# Side-chain edits in a minibinder against CbiX

A glutamate stands among hydrophobic neighbours on a helix of CbiX, a cobalamin biosynthesis protein from Clostridia. This helix and a nearby loop formed much of the site for a 65-residue minibinder.

Target sequence: MSKALIIISHGSRSQDAVAAFTEIVDLVREKGEFDQVAGAHMEHSKPSIPQAIEQVAQTGAQEIVFVPYFLYEGIHIKEDIPHLLDEISRDYPDIRFKLAKPIGVEPVLAGILVDRAKAVE

Starting binder: DSGRSMADPFPYYEPWLRLSLRRNGLSGPQADEAVAYLRREAPKSRSFKELIAAYRRRKAELAAQ

A model of the two together, with the target as the first chain:
């Protein structure tokens, strides 16, 4: 079964923010757990969510898992993304779409925050 | 605020909306009409959810013609 992962960013006009997101997507791809890993943006930057889905679908994916690169649940996770994915899925009846939870509360994030606090002079 | 940051999502998603309309059986002129309608409705929408609902309604109306 061919499985793809699409990581979703809020989107940003900042080239630095887009580059940082791309690095995260590359790190996830390097884990080698999915047949294809791509990034997508809700606005501002390319690819958009529909564009990323089309690109992944052309490779023969049978399932796409979407993971929001967000720390918190908000209107994007609760409404915008589910509604958008529901509508897009109608164009891809042979592909199963699954929406995962955002990052949320993770012990590793606490460690990262403490490390950053300690790094300031 | 998320809804406000996407208060005018139409230009960003218009290429996909047009493609989806054509894939769902609308002719070029029908897709053009639907896109024109949605372009007028996008500034009136308070959220992306409202825009998607308008898109679904218009698509269904044109398919029934």

All structures and effects on binding were computed, and none was tested by experiment. Each trial applied one edit to the parent sequence, meaning the best design up to that point. The starting binder could not be placed on the target with confidence.

## Helices 1 and 3 and the loop before helix 3

In trial 1, the W16M form was predicted to perform worse against the target than the parent sequence. Neither version of this helix 1 position gave a reliable complex, so no contact could account for the difference. Tryptophan was retained.

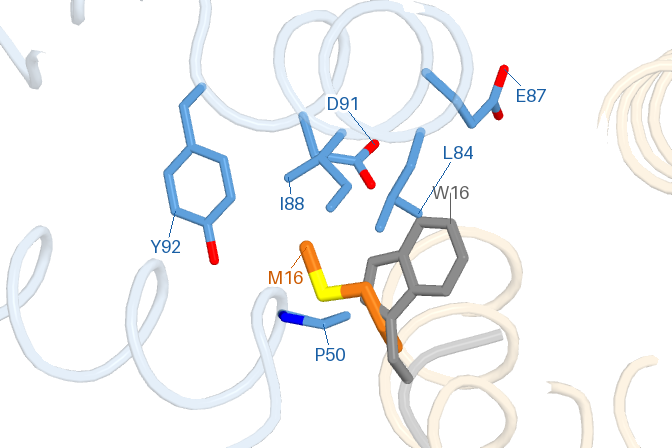
W16M is shown with the old side chain in gray, the new one in orange, and target residues P50, L84, E87, I88, D91 and Y92 in blue. Throughout, dashed lines are the polar contacts of just the one model drawn; the text follows the consensus of the predictions, so the two can differ.

In trial 2, the Y55K variant beat the parent sequence on predicted affinity. The binder now took up a defined position, with the new lysine on helix 3 forming a salt bridge to target E87. A positive charge facing this carboxylate probably helped to locate the helix, and the edit was carried forward.

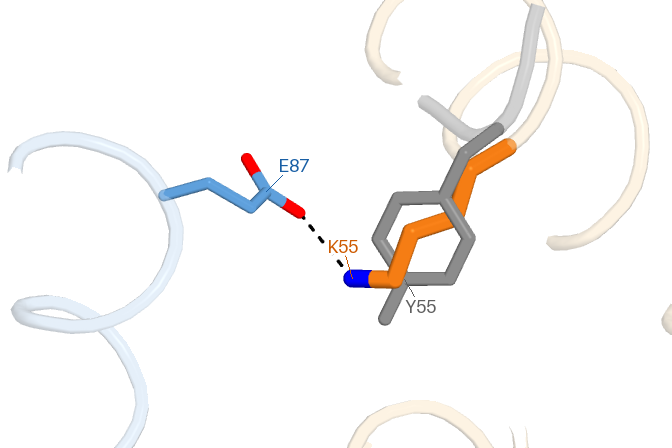
Y55K is shown beside target E87.

S45A, in trial 3, was predicted to preserve the affinity of the parent sequence. Neither serine nor alanine at this binder loop position made a lasting contact with the target, suggesting that the hydroxyl contributed little. The edit was not adopted.

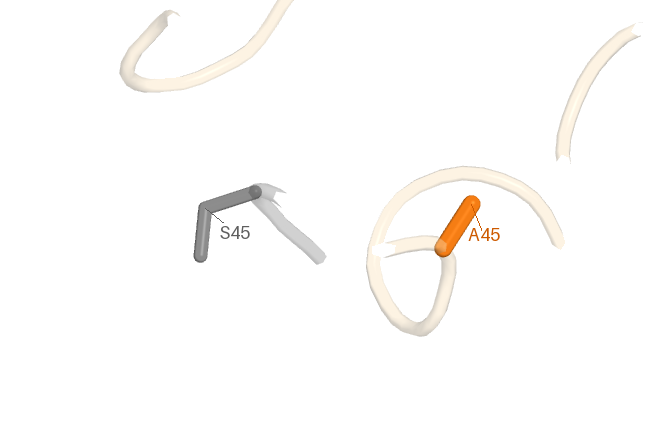
S45A is shown with the old binder laid onto the new pose and no target residue near enough to draw.

In trial 4, N24Q produced tighter modelled binding than the parent sequence and was kept. The asparagine on helix 1 had hydrogen-bonded to target D91, whereas glutamine bonded to both D91 and E87. Binder R56 also came to rest against E87. The extra methylene plausibly gave the amide more reach along this acidic stretch.

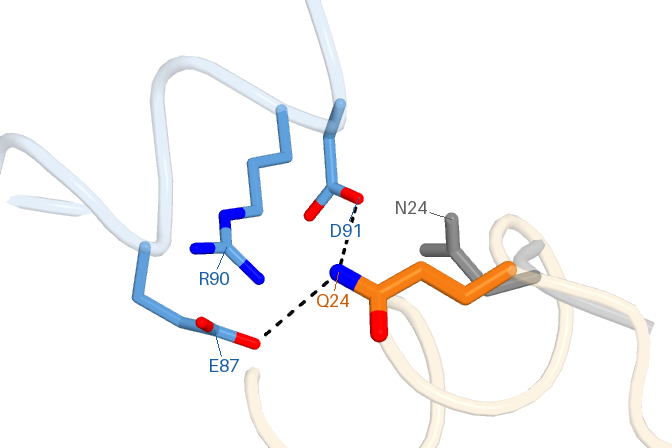
N24Q is shown with target E87, R90 and D91.

The K55Y form of trial 5 was predicted to perform far worse than the parent sequence. Restoring tyrosine removed the lysine that lay against target E87 and paired with its charge, and the binder's placement became uncertain again. Binder Q24 apparently could not compensate, and K55 stayed.

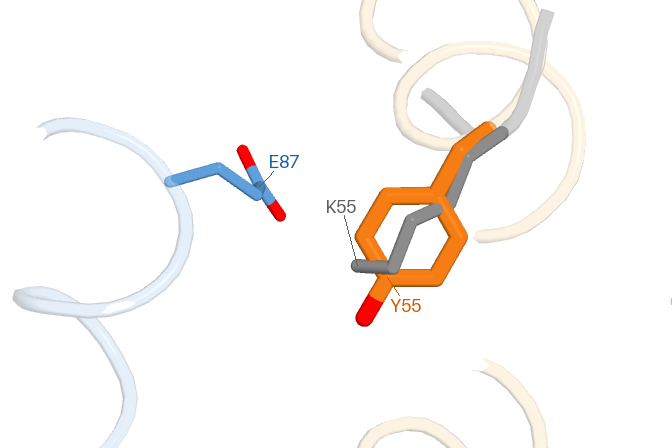
K55Y is shown beside target E87.

## The central faces of helices 1 and 3

In trial 6, the Y13K variant lost heavily to the parent sequence on predicted affinity. The tyrosine on helix 1 had hydrogen-bonded to the backbone of target M42 and leaned on P50, but lysine yielded no dependable complex. A flexible, charged chain was probably a poor substitute for a ring that could cover proline while positioning a hydroxyl. The edit was discarded.

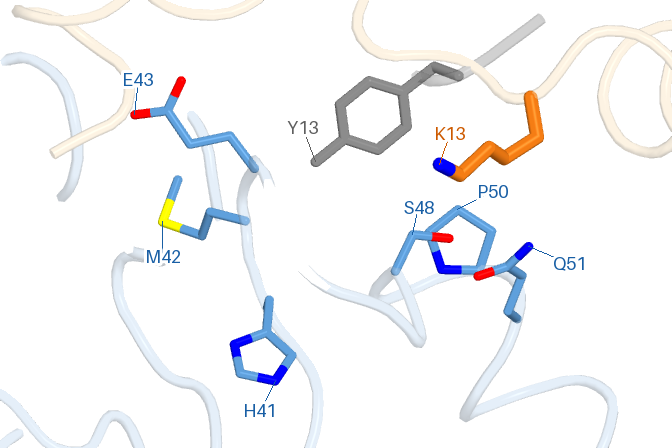
The Y13K variant is laid onto the earlier design's pose, near target H41, M42, E43, S48, P50 and Q51.

I52F, in trial 7, was predicted to enhance affinity relative to the parent sequence. Both side chains reached from helix 3 to target H83, L84 and E87, so the gain may have come from the broader ring covering that patch more fully. Elsewhere, binder Y12 lost its packing against target S45, binder Q24 its hydrogen bond to E87, and binder R56 a salt bridge to D86. Despite these losses, F52 entered the parent sequence.

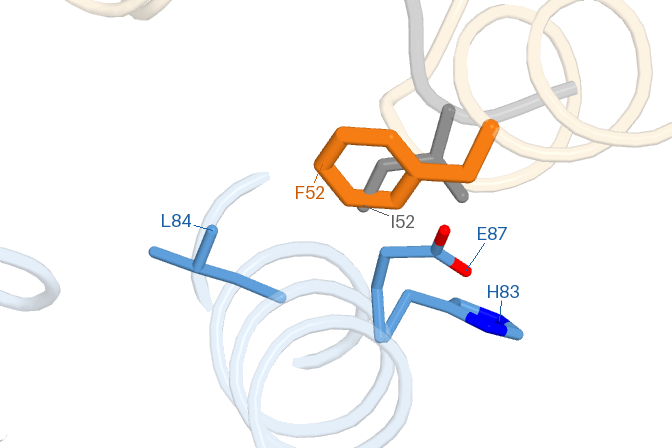
I52F is shown against target H83, L84 and E87.

In trial 8, W16L produced much looser computed binding than the parent sequence and was rejected. The tryptophan had spanned target P50, L84, E87 and I88, a largely nonpolar surface, and with leucine the binder could no longer be placed reliably. Together with the methionine result, this suggested that the position needed the breadth of the indole as well as hydrophobicity.

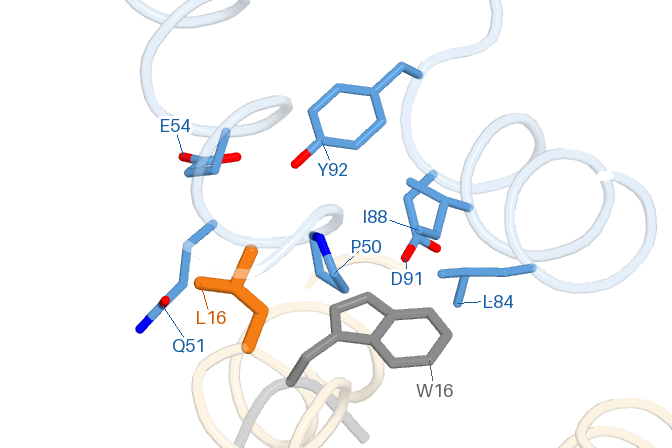
W16L is shown among target residues including P50, L84, I88 and Y92.

The F52L form of trial 9 was predicted to fare worse against the target than the parent sequence. Leucine still touched target H83 but gave up L84 and E87. Since isoleucine had reached the whole patch, shape probably mattered as well as volume. Phenylalanine was retained.

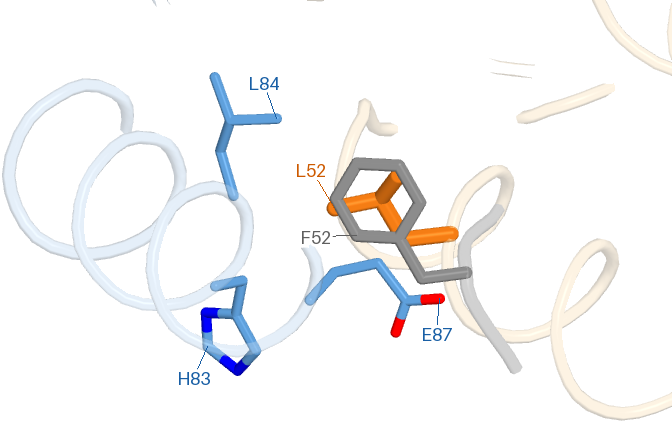
F52L is shown against target H83, L84 and E87.

In trial 10, the L51F variant won on predicted affinity against the parent sequence and replaced it. Neither residue at this helix 3 position touched the target consistently, although binder D1 gained a contact with target H76. The ring may have adjusted the binder's internal packing, but the contacts did not clearly explain the gain.

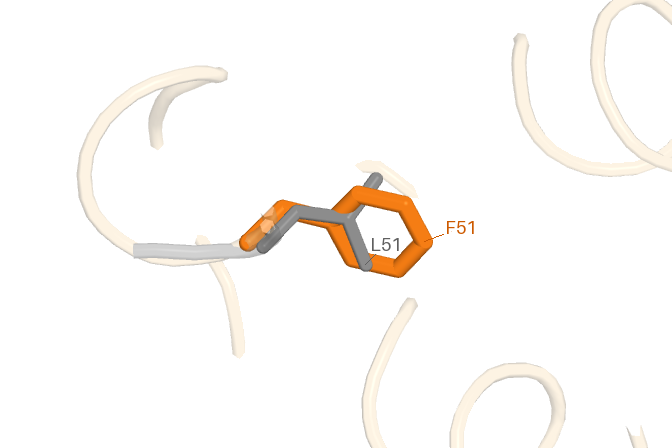
L51F is shown with no target residue close enough to draw.

## Helix 2 and the amino terminus

R39K, in trial 11, was predicted to leave affinity about level with that of the parent sequence. The edit conserved a positive charge on helix 2, where neither side chain engaged the target steadily, so there was presumably little at the interface to disturb. Arginine remained.

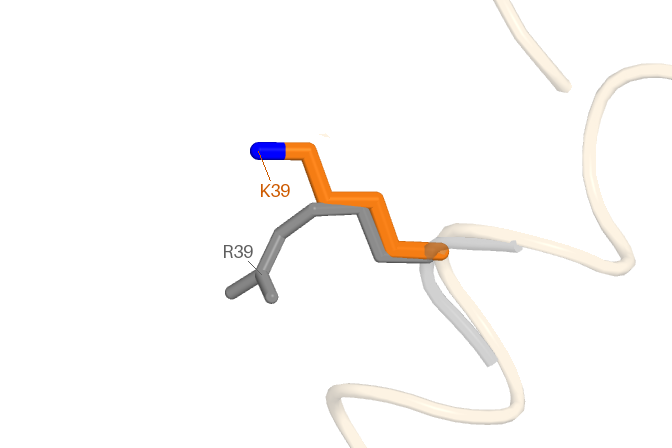
R39K is shown with no target residue within drawing range.

In trial 12, D1G produced modelled binding roughly equivalent to that of the parent sequence. Glycine gave up the terminal aspartate's contact with target H76. That contact therefore seemed to be worth little, making it an unlikely explanation for the L51F result. The edit was not taken forward.

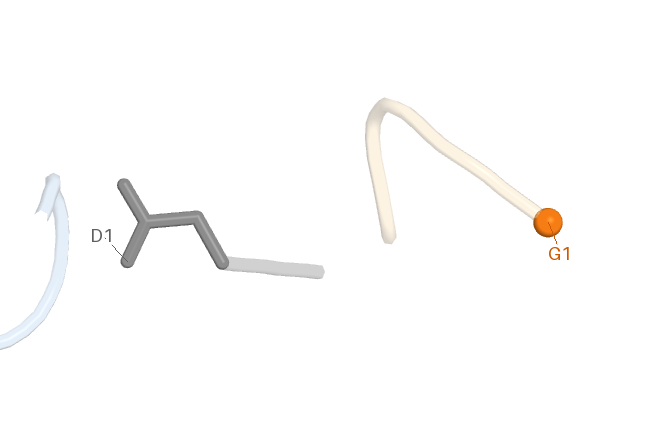
D1G is shown with the old binder superimposed on the new pose and no target residue near enough to draw.

## Side chains facing target E87 and D91

The R56Y form of trial 13 was predicted to perform much worse than the parent sequence. The arginine on helix 3 had formed a salt bridge with target E87 while lying near the like charge of target R90. Tyrosine instead packed against R90 and hydrogen-bonded to it. Binder Q24 also lost its bond to D91, and binder K55 and D1 their packing against E87 and H76, respectively. The new contacts apparently could not repay these losses, and the edit was dropped.

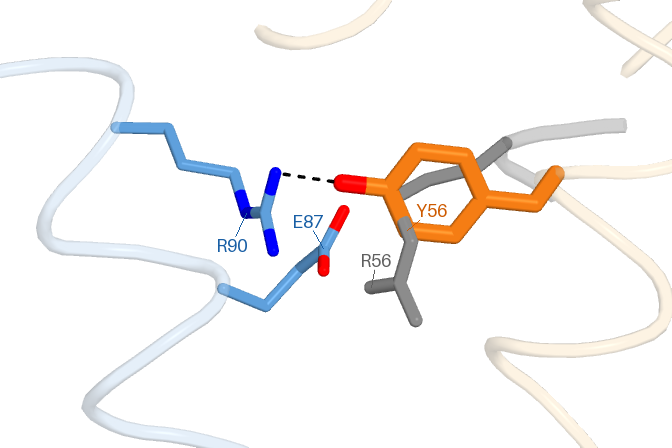
R56Y is shown with target E87 and R90.

In trial 14, the S20G variant lost to the parent sequence on computed affinity. Removing the serine side chain eliminated a hydrogen bond to target D91, and binder D1 also left target H76. The missing bond was a likely cause, although glycine could also have made helix 1 less stable. Serine was kept.

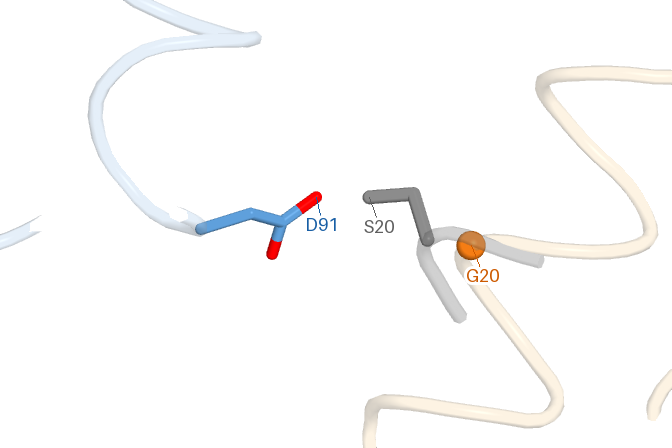
S20G is shown beside target D91.

R56L, in trial 15, was predicted to reduce affinity sharply relative to the parent sequence. Leucine made no persistent target contact, so the salt bridge from this position to E87 disappeared, as did the packing of binder K55 against that glutamate. Both uncharged replacements thus suggested that pairing with E87 outweighed any repulsion from target R90. R56 stayed in place.

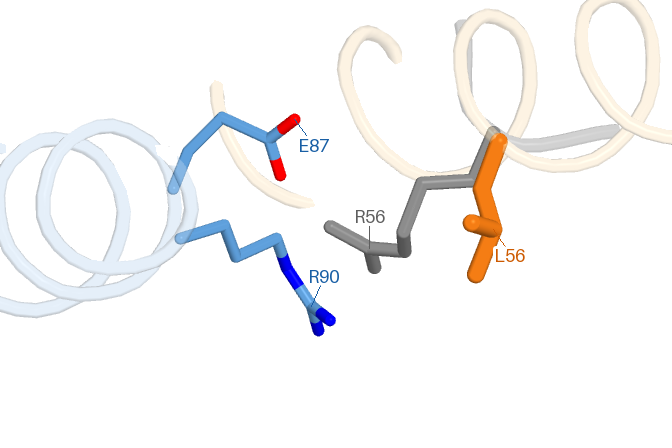
R56L is shown with target E87 and R90.

In trial 16, K55M produced looser predicted binding than the parent sequence and was set aside. Methionine still lay against target E87 but could not form the salt bridge. Target D91 gained a hydrogen bond from binder W16 and lost that from Q24, while binder D1 parted from H76. Taken with the tyrosine results, this suggested that a flexible chain supplied part of lysine's contribution and the charge added more.

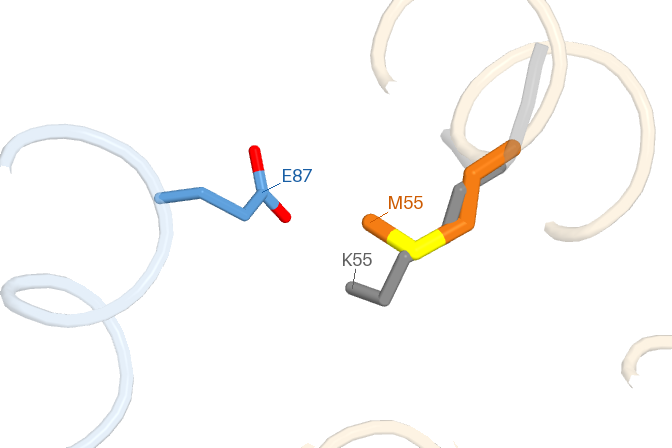
K55M is shown beside target E87.

## Positions near the target's histidines

The Y12W form of trial 17 was predicted to perform far worse than the parent sequence. The tyrosine on helix 1 had hydrogen-bonded to the backbone of target H41 and S45 while nestling against M42, E43, H44 and S48. Tryptophan stayed against this loop but bonded to the M42 backbone instead, and binder W16 gained a bond to target D91. The larger ring probably could not reproduce the geometry of the tyrosine hydroxyl, and Y12 was retained.

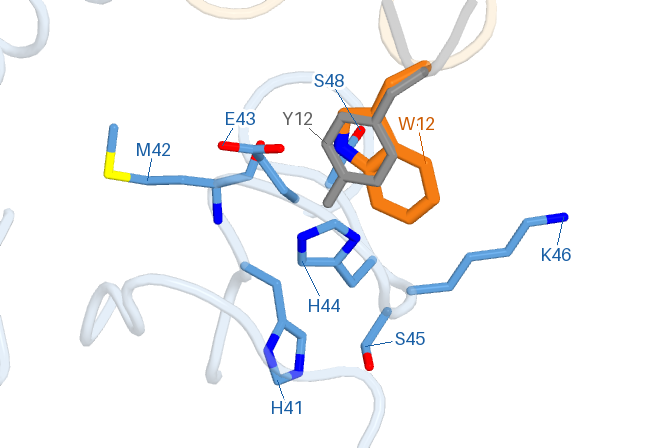
Y12W is shown with target residues H41 through K46 and S48.

In trial 18, the G3K variant roughly tied with the parent sequence on predicted affinity. Neither residue in this amino-terminal loop found a stable partner on the target. The contact between binder D1 and target H76 disappeared, again without evident cost. The edit was not adopted.

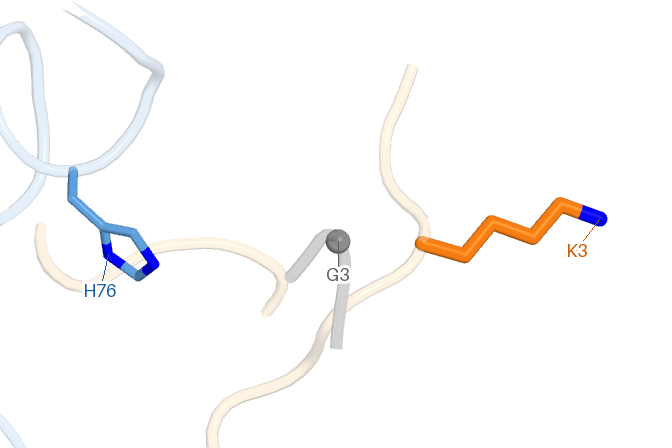
G3K is shown with target H76.

F52M, in trial 19, was predicted to lower affinity greatly compared with the parent sequence. Methionine remained against target E87 but lost H83 and L84. The backbone hydrogen bond from binder F48 to target D80 also went, along with the contact between binder D1 and H76. A slender, flexible chain probably supported this part of helix 3 less well than the ring, and the edit was rejected.

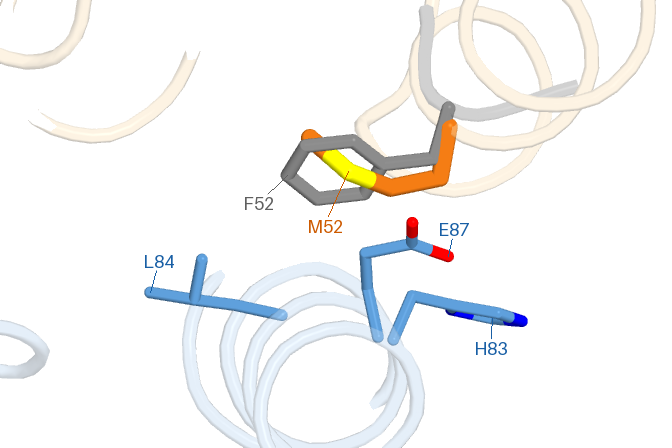
F52M is shown against target H83, L84 and E87.

## The whole interface

The best design was the one obtained in trial 10, which carried N24Q, L51F, I52F and Y55K. It was predicted to bind far better than the starting binder, and its interface was modelled with confidence.

Final binder: DSGRSMADPFPYYEPWLRLSLRRQGLSGPQADEAVAYLRREAPKSRSFKEFFAAKRRRKAELAAQ

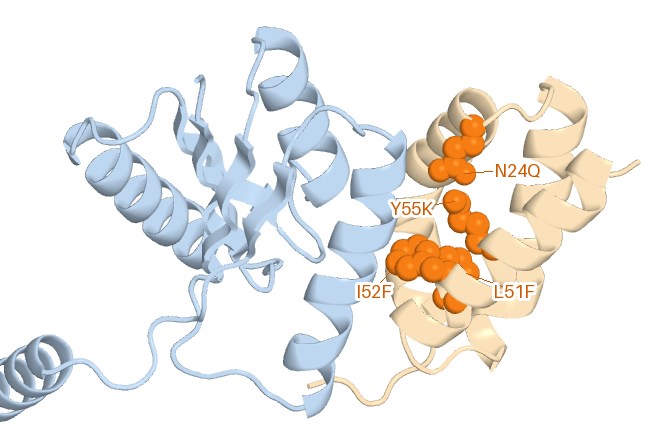
The final complex is shown with the target in pale blue, the binder in pale orange, and side chains that differ from the start as orange spheres.

The predictions favored a binder with closely fitted aromatic side chains. Tyrosine suited positions 12 and 13, where it combined packing with hydrogen bonds to the target backbone between H41 and S45. Tryptophan suited position 16, over target P50, L84 and I88. Phenylalanine was the best residue tried at position 52, across target H83, L84 and E87, and was also preferred at position 51 without steady target contact.

Beside these rings, the predictions favored partners for the target's acidic residues: positive K55 and R56 for E87, and the hydrogen-bonding S20 and Q24 for D91. In the final model, binder R23 also paired with target E54, F48 lay against D80 and L84, and K49 touched H83, but no trial tested their importance.

The changes to avoid, on these predictions, were replacing the interface rings with nonaromatic chains, enlarging Y12 to tryptophan, removing the charge at position 55 or 56, and reducing S20 to glycine. The edits tried at binder positions 1, 3, 39 and 45 made little computed difference.